Designing a nanobody against a DUF4286 domain-containing protein

How do you grip a surface covered in carboxylates? The site on this target, a DUF4286 domain-containing protein from unclassified Bacteroidota, is largely helical, with hydrophobic side chains scattered among glutamates and aspartates. Acidic groups are costly to pull out of water, so a binder that covers them generally has to offer polar partners in return. All structures and changes in binding described here are predictions, with no measurement behind them.

Target: MGEGPPNENQRSKTETPERETPTPKPPRMVIYEVNLAVESDRVNEYSAWLEEHVREMLELDGFENAALYARSSPEDTPDEDADAPDRVPEGERHWTVHYHLDSREALDRYLDEDADAMRADADSGGSGGAFFDSATVTERRVLESRKVFSHQER

Starting nanobody: QVQLVESGGGLVQAGGSLRLSCAASRRTDSLKAMAWFRQAPGKEREFVAKIGLKLGTTTYGDSVKGRFTISRDKGKNTVYLQMDSLKPEDTAVYYCAAARRYYGTVSEELFDYWGQGTQVTVSS

Co-folded model of the target and the binder:
């Protein structure tokens, strides 16, 4: 008595059942986005702190990885002197951190249980306190995955 | 229930070094953080160091930064506290603690399991 694969379903070619779109709800991956404005003359100090802060965030349940981005507009000219040793940039830099979480539930748990503590560290700049005036969270967003488009090479 | 067993305490001269160990009595996938706290006579218990068991992220109390190093034994729920440049003010009972969740803060009520403590005495 064999139990072959379910090929017998394929012989009923009238499988025009309703698309099962109503209920298959896989967990959604989410991105927790934190947008920052950082005073340009404090960028090096803040960056060092932020990288350690991001690493600590990744210890939390459901935080899978993170990426730090510098924001600019498409019209901006790249700053070829950014690494000059005595340069003091004016204005502020705009950064974005994306935290990739495995579910919205993980984000909700973070917001309910850990965010106040992690935000207090960010507001105090760890040991310095000086970061209160040098960096501002300008926006927090939740990005929920809808569809991933990939380039299949051939 | 997890039981934590500290070892490595003792008497040491100022400027010396000591290494503490803390082992969980059984391996459990549910532990997410381990930490050291200390309590000197007449003082409240003070946070010393924490390590996240997912990535090994370390956090230190201000009074020990640069002198103490927390580390872990990969694959086992065992952590170490290397204490260098010891001062008489480091004299205390050192407690190992463990938590089933990683939290961004270091309040002692967030730790689910506690060891019995090991005495460290730093003579002047």
């Amino acid at each position: 008595m064999g139990e072959g694969p379910p090929n017998e379903n394929q012989r009923s070619k009238t499988e025009t059942p309703e698309r099962e779109t109503p209920t298959p709800k896989p967990p959604r991956m989410v991105i927790y986005e934190v947008n920052l404005a950082v005073e340009s003359d404090r960028v090096n100090e803040y960056s060092a702190w932020l990288e350690e802060h991001v690493r600590e965030m990744l210890e939390l349940d459901g935080f899978e990885n993170a990426a730090l981005y510098a924001r600019s507009s498409p019209e901006d000219t790249p700053d070829e002197d950014a690494d000059a040793p005595d340069r003091v940039p004016e204005g502020e830099r705009h950064w974005t951190v994306h935290y990739h979480l495995d579910s919205r539930e993980a984000l909700d748990r973070y917001l309910d249980e850990d965010a106040d503590a992690m935000r207090a560290d960010a507001d105090s700049g760890g040991s310095g306190g000086a970061f209160f005036d040098s960096a501002t969270v300008t926006e927090r967003r939740v990005l929920e995955s809808r569809k991933v488009f990939s380039h299949q090479e051939r | 229930q997890v039981q934590l067993v500290e070892s490595g305490g003792g008497l040491v001269q100022a400027g010396g070094s000591l290494r503490l160990s803390c082992a969980a009595s059984r391996r459990t996938d549910s532990l997410k953080a381990m930490a050291w706290f200390r309590q000197a006579p007449g003082k409240e218990r003070e946070f010393v160091a924490k390590i996240g068991l997912k990535l090994g992220t370390t956090t230190y109390g201000d009074s020990v930064k640069g002198r103490f190093t927390i580390s872990r034994d990969k694959g086992k729920n065992t952590v170490y506290l290397q204490m260098d440049s010891l001062k008489p003010e480091d004299t205390a009972v050192y407690y190992c603690a463990a938590a089933r969740r990683y939290y961004g803060t270091v309040s002692e009520e967030l730790f689910d399991y506690w060891g019995q403590g090991t005495q460290v005495t730093v003579s002047s």

Numbering is sequential along each chain, not an antibody scheme. Each round mutates the running best, initially the starting nanobody, and is compared with it.

Round 1 changes Gly52 to Arg and Thr57 to Val in CDR2, and Tyr102 to Phe in CDR3. Gly52 grazes target Glu59, while Thr57 hydrogen-bonds to it and also rests against target Glu56. Tyr102 lies across target Glu56, Glu59 and Leu60, hydrogen-bonding to Glu56. The variant underperforms badly in silico and has no reliable binding pose. Removing hydroxyls beside carboxylates may hurt, as may crowding by the arginine.

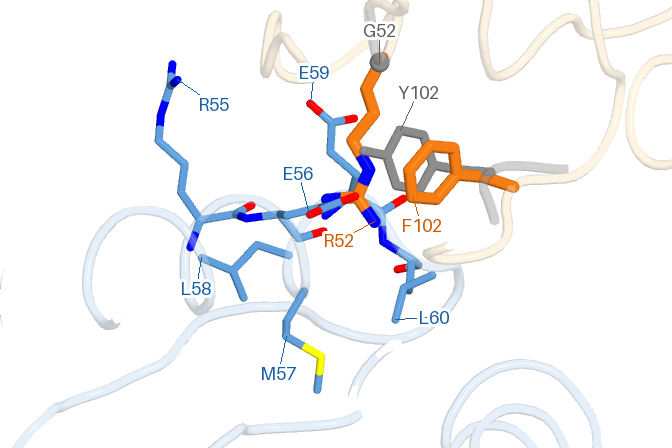
Tyr102 to Phe and Gly52 to Arg are overlaid on the earlier pose near target Glu56, Glu59 and Leu60, with old side chains gray, new ones orange and target residues blue. Dashes in these pictures mark polar contacts in a single prediction; some don't hold up in repeat predictions, and the text doesn't count them.

Round 2 pairs Lys54 to Pro with Tyr102 to Phe. Lys54 hydrogen-bonds to the target backbone at Leu58, Leu60 and Phe63, and its own backbone bonds to target Glu59. Tyr102 bonds to target Glu56. The pair is predicted to be severely damaging, and no convincing complex emerges. Proline has neither an ammonium group nor a backbone NH, a plausible cause, although the tyrosine changes too.

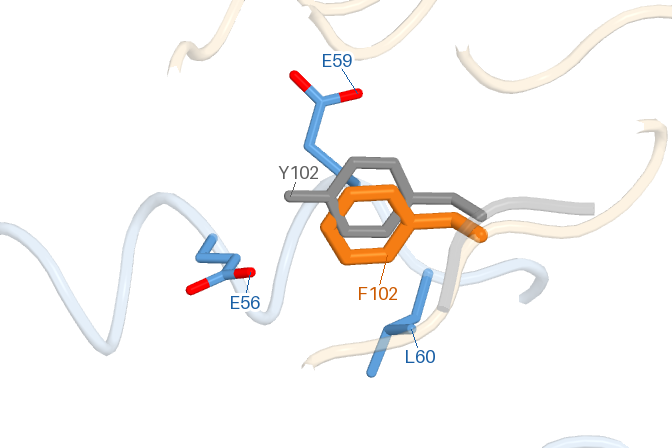
Tyr102 to Phe is overlaid on the earlier pose beside target Glu56, Glu59 and Leu60.

Round 3 changes Thr57 to Ser and Thr105 to Lys. Thr57 bonds to target Glu59 through both side chain and backbone, and Thr105 in CDR3 leans on target Ala117. This is predicted to boost binding, and both mutations enter the running best. Ser57 keeps the packing and backbone bond but loses the side-chain bond, while Lys105 hardly reaches Ala117. These contacts do not explain the gain, though extra positive charge may suit the acidic surface.

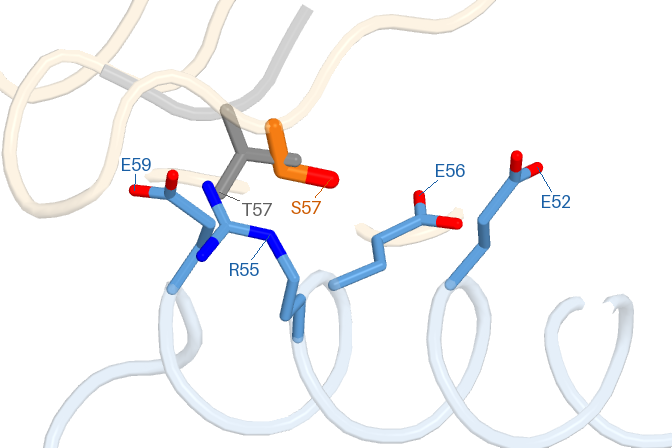
Thr57 to Ser is shown with target Glu52, Arg55, Glu56 and Glu59.

Round 4 combines Leu53 to Phe, Tyr102 to Leu and Tyr103 to Arg. Leu53 skims target Glu59, Tyr102 covers target Glu56, Glu59 and Leu60, and Tyr103 brushes target Leu60, Glu113 and Asp114. Binding is predicted to diminish sharply. Without a dependable pose the cause stays open, but adding positive charge is evidently no guarantee of improvement.

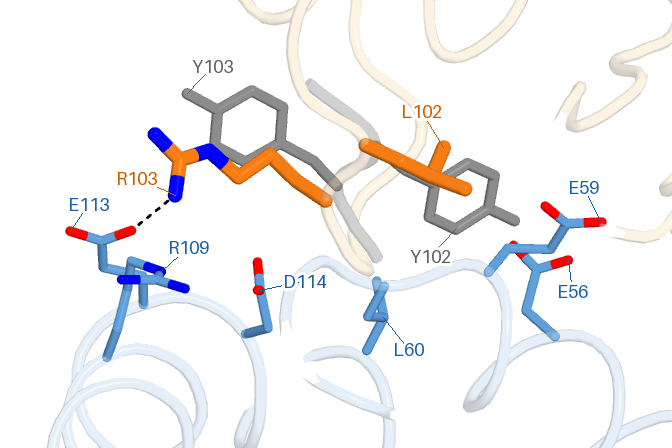
Tyr102 to Leu and Tyr103 to Arg appear with target Glu56, Glu59, Leu60, Glu113 and Asp114.

Round 5 makes Lys54 to Leu, Gly56 to Asp and Tyr102 to Phe. Lys54 bonds to the target backbone at Leu58 and Phe63, the Gly56 backbone to target Glu59, and Tyr102 to target Glu56. In silico, the result underperforms by a wide margin and cannot be placed with confidence. Leucine cannot replace the lysine's side-chain bonds, and aspartate probably repels Glu59.

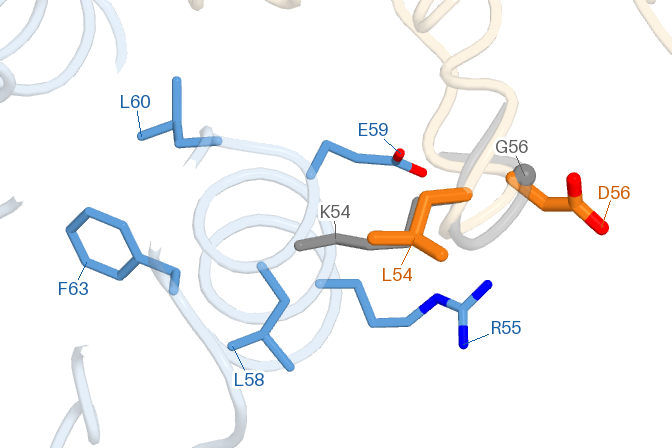
Lys54 to Leu and Gly56 to Asp are overlaid on the earlier pose near target Leu58, Glu59 and Phe63.

Round 6 changes Tyr102 to His and Lys105 to Arg. The tyrosine spans target Glu56, Glu59 and Leu60, while the lysine only grazes target Ala117. The combination is predicted to be very damaging. Arg105 gains a hydrogen bond to the backbone of target Glu113, but His102 retains only the Glu59 contact. The lost coverage probably outweighs the new bond.

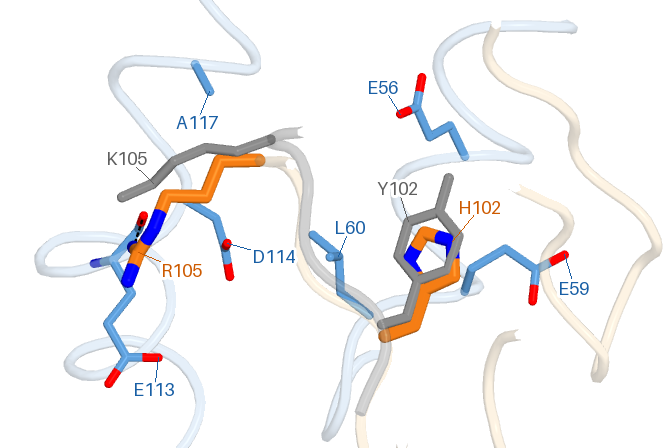
Tyr102 to His and Lys105 to Arg are shown with target Glu56, Glu59, Leu60, Glu113 and Ala117.

Round 7 joins Gly56 to Val with Tyr102 to His, replacing residues that hydrogen-bond to target Glu59 and Glu56, respectively. The variant heavily underperforms the running best in silico, with no trustworthy pose. Valine may strain the CDR2 turn, but the histidine, shared with round 6, could also be responsible.

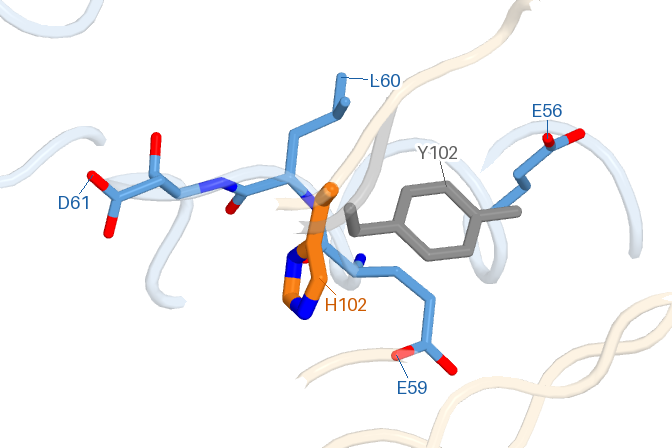
Tyr102 to His is overlaid on the earlier pose beside target Glu56, Glu59, Leu60 and Asp61.

Round 8 makes Leu53 to Ile and Ser57 to Thr. Leu53 lightly meets target Glu59, and Ser57 sits against target Glu56 and Glu59. These mutations are predicted to diminish binding. Ile53 remains peripheral and Thr57 recovers its side-chain bond to Glu59, but binder Leu55 loses its backbone bond to target Arg55. Both new side chains are beta-branched, which may nudge the loop out of position.

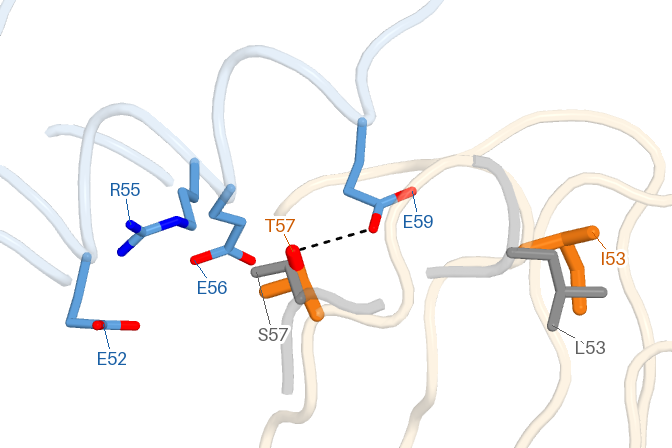
Ser57 to Thr and Leu53 to Ile appear with target Glu52, Arg55, Glu56 and Glu59.

Round 9 changes Tyr102 to Pro, Gly104 to His and Lys105 to Ser. Tyr102 bonds to target Glu56, the Gly104 backbone bonds to target Asp114, and Lys105 skims target Ala117. The trio is predicted to be advantageous and is carried forward.

The nanobody shifts on the site. Pro102 contacts target Glu56, Glu59, Leu60 and now Met118. His104 lies against target Trp49, Glu52 and Glu56, hydrogen-bonding to Glu56 and, through its backbone, to target Asp121. Ser105 holds Asp121 with both backbone and hydroxyl. Elsewhere, binder Lys32 in CDR1 meets target Leu60 and forms a salt bridge with target Asp61, and binder Leu53 gains a backbone bond to Glu59, while binder Leu55, Gly56 and Ser57 give up some contacts. The likely benefit is a reseated CDR3 whose histidine takes over the bond to Glu56, though no single mutation can claim the credit.

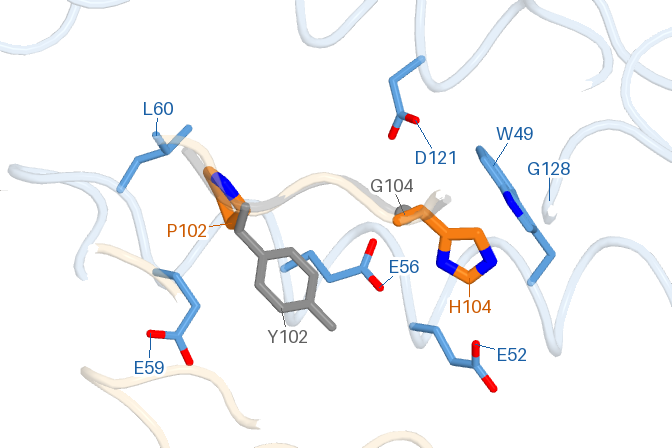
Gly104 to His and Tyr102 to Pro are shown near target Trp49, Glu52, Glu56, Leu60 and Asp121, with the old binder overlaid on the new pose.

Round 10 makes Gly52 to Leu and, in CDR3, Leu110 to Tyr. The old residues only just reach target Glu59 and Asp121, respectively. The variant outperforms the running best in silico and replaces it. Leu52 settles against target Glu56 and Glu59, and Tyr110 against Asp121. Binder Lys32 gains contact with Glu59, while binder Lys54 and Leu55 lose some contacts along target Leu58 to Leu60. Either larger side chain may help by filling unused space.

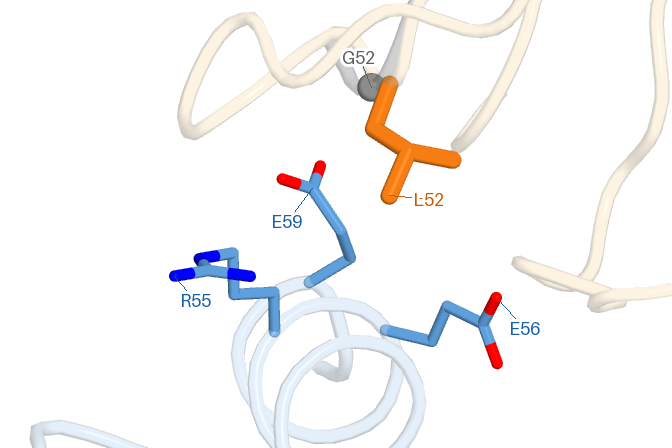
Gly52 to Leu is shown with target Arg55, Glu56 and Glu59.

Round 11 changes Leu52 to Ile and Arg101 to Lys. Leu52 rests on target Glu56 and Glu59. Arg101 forms a salt bridge with target Asp114, bonds to the backbone of target Glu113 and lies along target Ala117 and Met118. The pair is predicted to diminish binding greatly, leaving no reliable pose. Charge is unchanged, so branching at 52 or the guanidinium's bonding geometry at 101 probably matters.

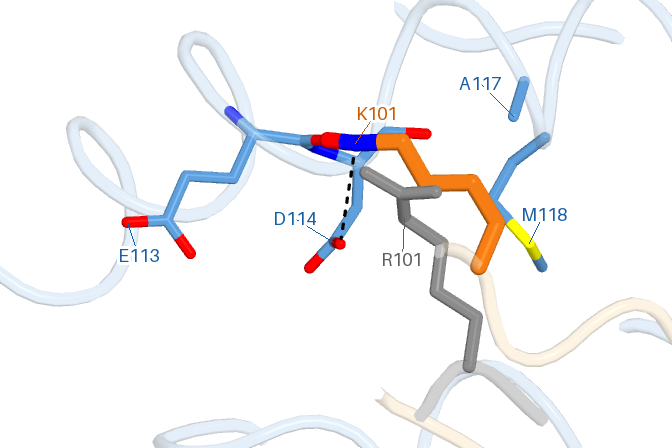
Arg101 to Lys appears with target Glu113, Asp114, Ala117 and Met118.

Round 12 makes Lys32 to Ala and Tyr110 to Phe. Lys32 touches target Glu59 and pairs with target Asp61, and Tyr110 leans on target Asp121. This design underperforms severely in silico. The salt bridge disappears, both new residues make only glancing contact, and binder Lys54 loses its bond to the target Phe63 backbone, although binder Leu55 picks up target Arg55. The missing charge pair is a likely contributor.

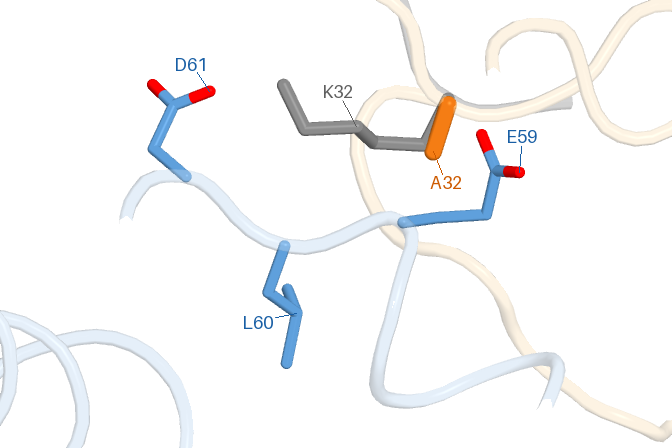
Lys32 to Ala is shown with target Glu59, Leu60 and Asp61.

Round 13 combines Leu52 to Ile with Pro102 to Ser. Both old residues contact target Glu56 and Glu59, and the proline also reaches target Leu60 and Met118. The mutations are predicted to be highly damaging, and the placement becomes uncertain. Serine may loosen CDR3 and give up nonpolar contact, but Ile52, also present in round 11, is equally suspect.

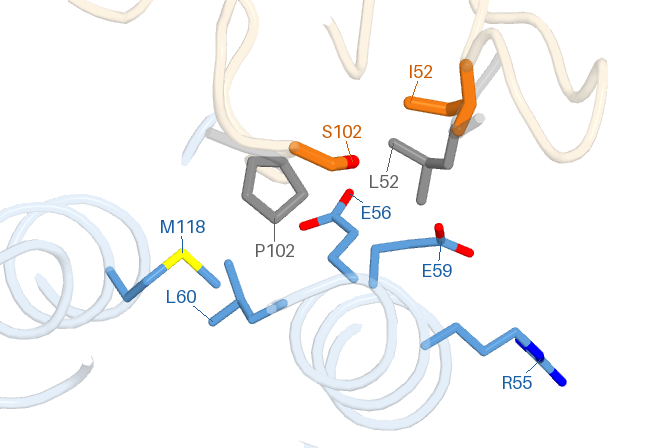
Pro102 to Ser and Leu52 to Ile appear with target Glu56, Glu59, Leu60 and Met118.

Round 14 changes Leu55 to Ile and His104 to Leu. Leu55 touches target Leu58 and bonds through its backbone to target Glu59, while His104 meets target Glu52 and bonds to target Glu56 and Asp121. Predicted binding diminishes steeply. Ile55 keeps the old contacts and adds target Arg55. Leu104 lies against target Trp49, Glu52 and Glu56 but bonds only through its backbone, and binder Tyr110 slips off Asp121. A nonpolar side chain against glutamates may be the problem, even though binder Lys50 gains a salt bridge to Glu56.

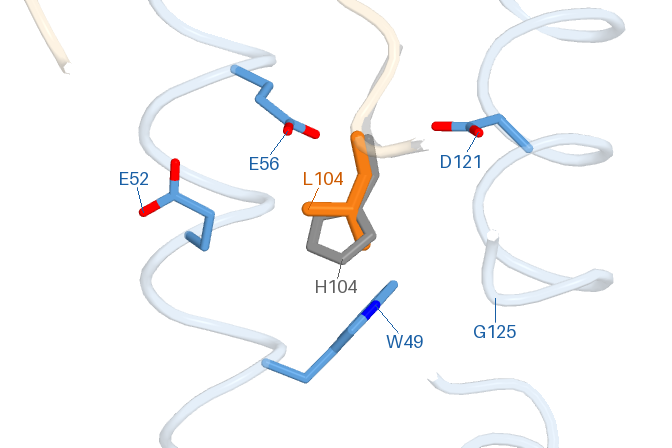
His104 to Leu is shown with target Trp49, Glu52, Glu56 and Asp121.

Round 15 makes Leu55 to Met, Gly56 to Phe and Arg101 to Trp. Leu55 rests on target Leu58, Gly56 now only brushes target Glu59, and Arg101 engages target Glu113, Asp114, Ala117 and Met118. The variant underperforms drastically in silico, with no credible complex. Losing the Asp114 salt bridge and adding bulky rings are both plausible causes.

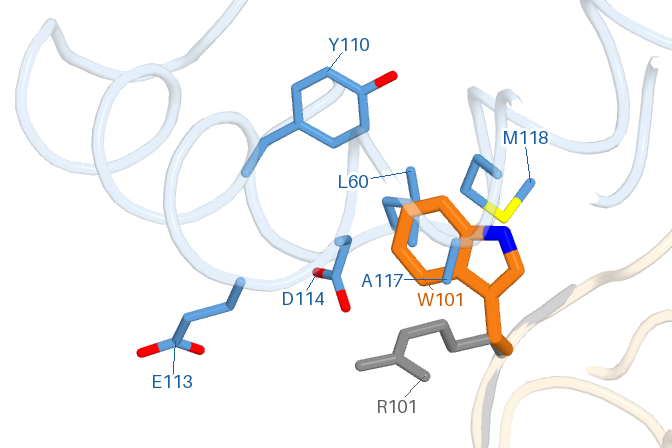
Arg101 to Trp is overlaid on the earlier pose near target Glu113, Asp114, Ala117 and Met118.

Round 16 changes Leu53 to Phe, Leu55 to Ala and Tyr103 to Ser. Both leucines bond through their backbones to target Glu59, Leu55 also touches target Leu58, and Tyr103 now covers target Ala117, Met118 and Asp121. The set is predicted to be strongly damaging, and no pose is dependable. Shortening residues 55 and 103 probably strips packing from both loops, while the effect of Phe53 cannot be separated.

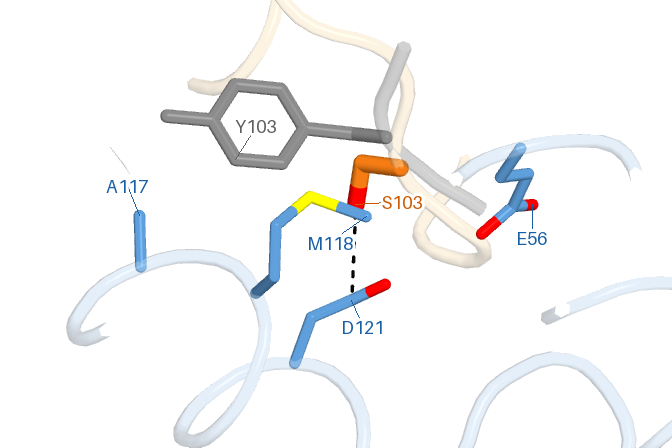
Tyr103 to Ser appears with target Glu56, Ala117, Met118 and Asp121.

The overall best is the round 10 design, which far outperforms the starting nanobody in silico and has a confidently predicted interface. It carries Gly52 to Leu, Thr57 to Ser, Tyr102 to Pro, Gly104 to His, Thr105 to Ser and Leu110 to Tyr.

Final nanobody: QVQLVESGGGLVQAGGSLRLSCAASRRTDSLKAMAWFRQAPGKEREFVAKILLKLGSTTYGDSVKGRFTISRDKGKNTVYLQMDSLKPEDTAVYYCAAARRPYHSVSEEYFDYWGQGTQVTVSS

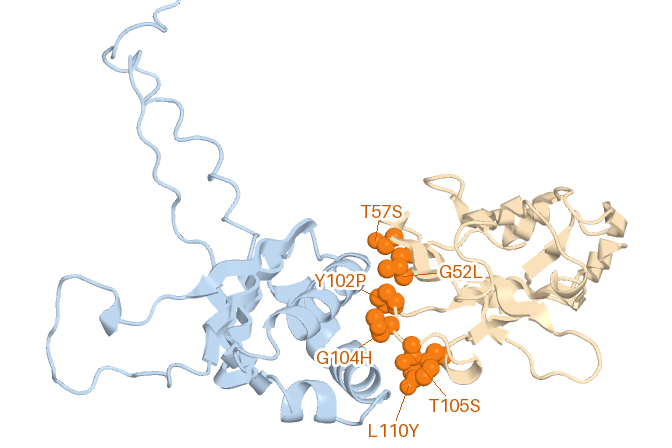
The whole final complex is shown with the target pale blue, the binder pale orange and side chains that differ from the start as orange spheres.

So what does this target want? Around target Glu56 to Phe63, the predictions favor a binder with lysine at 32 to pair with Asp61, lysine at 54 to bond to the target backbone, and leucines at 52 and 55 for packing. The backbone of binder residues 53 to 55 should stay positioned to hold target Glu59.

In CDR3, they favor arginine at 101 for target Asp114, proline at 102 against target Leu60 and Met118, and tyrosine at 103 over target Ala117 and Met118. That proline comes with hydrogen-bonding side chains, histidine at 104 for target Glu56 and serine at 105 for target Asp121, with tyrosine at 110 also covering Asp121.

The predictions argue against removing those basic residues, adding an acid near target Glu59, making binder position 104 nonpolar, or assuming that similar side chains, such as leucine and isoleucine at 52, are interchangeable. Since every round changes several residues, these preferences are best read as combinations, in which well-placed hydrogen-bond donors and close packing appear to count for more than net charge.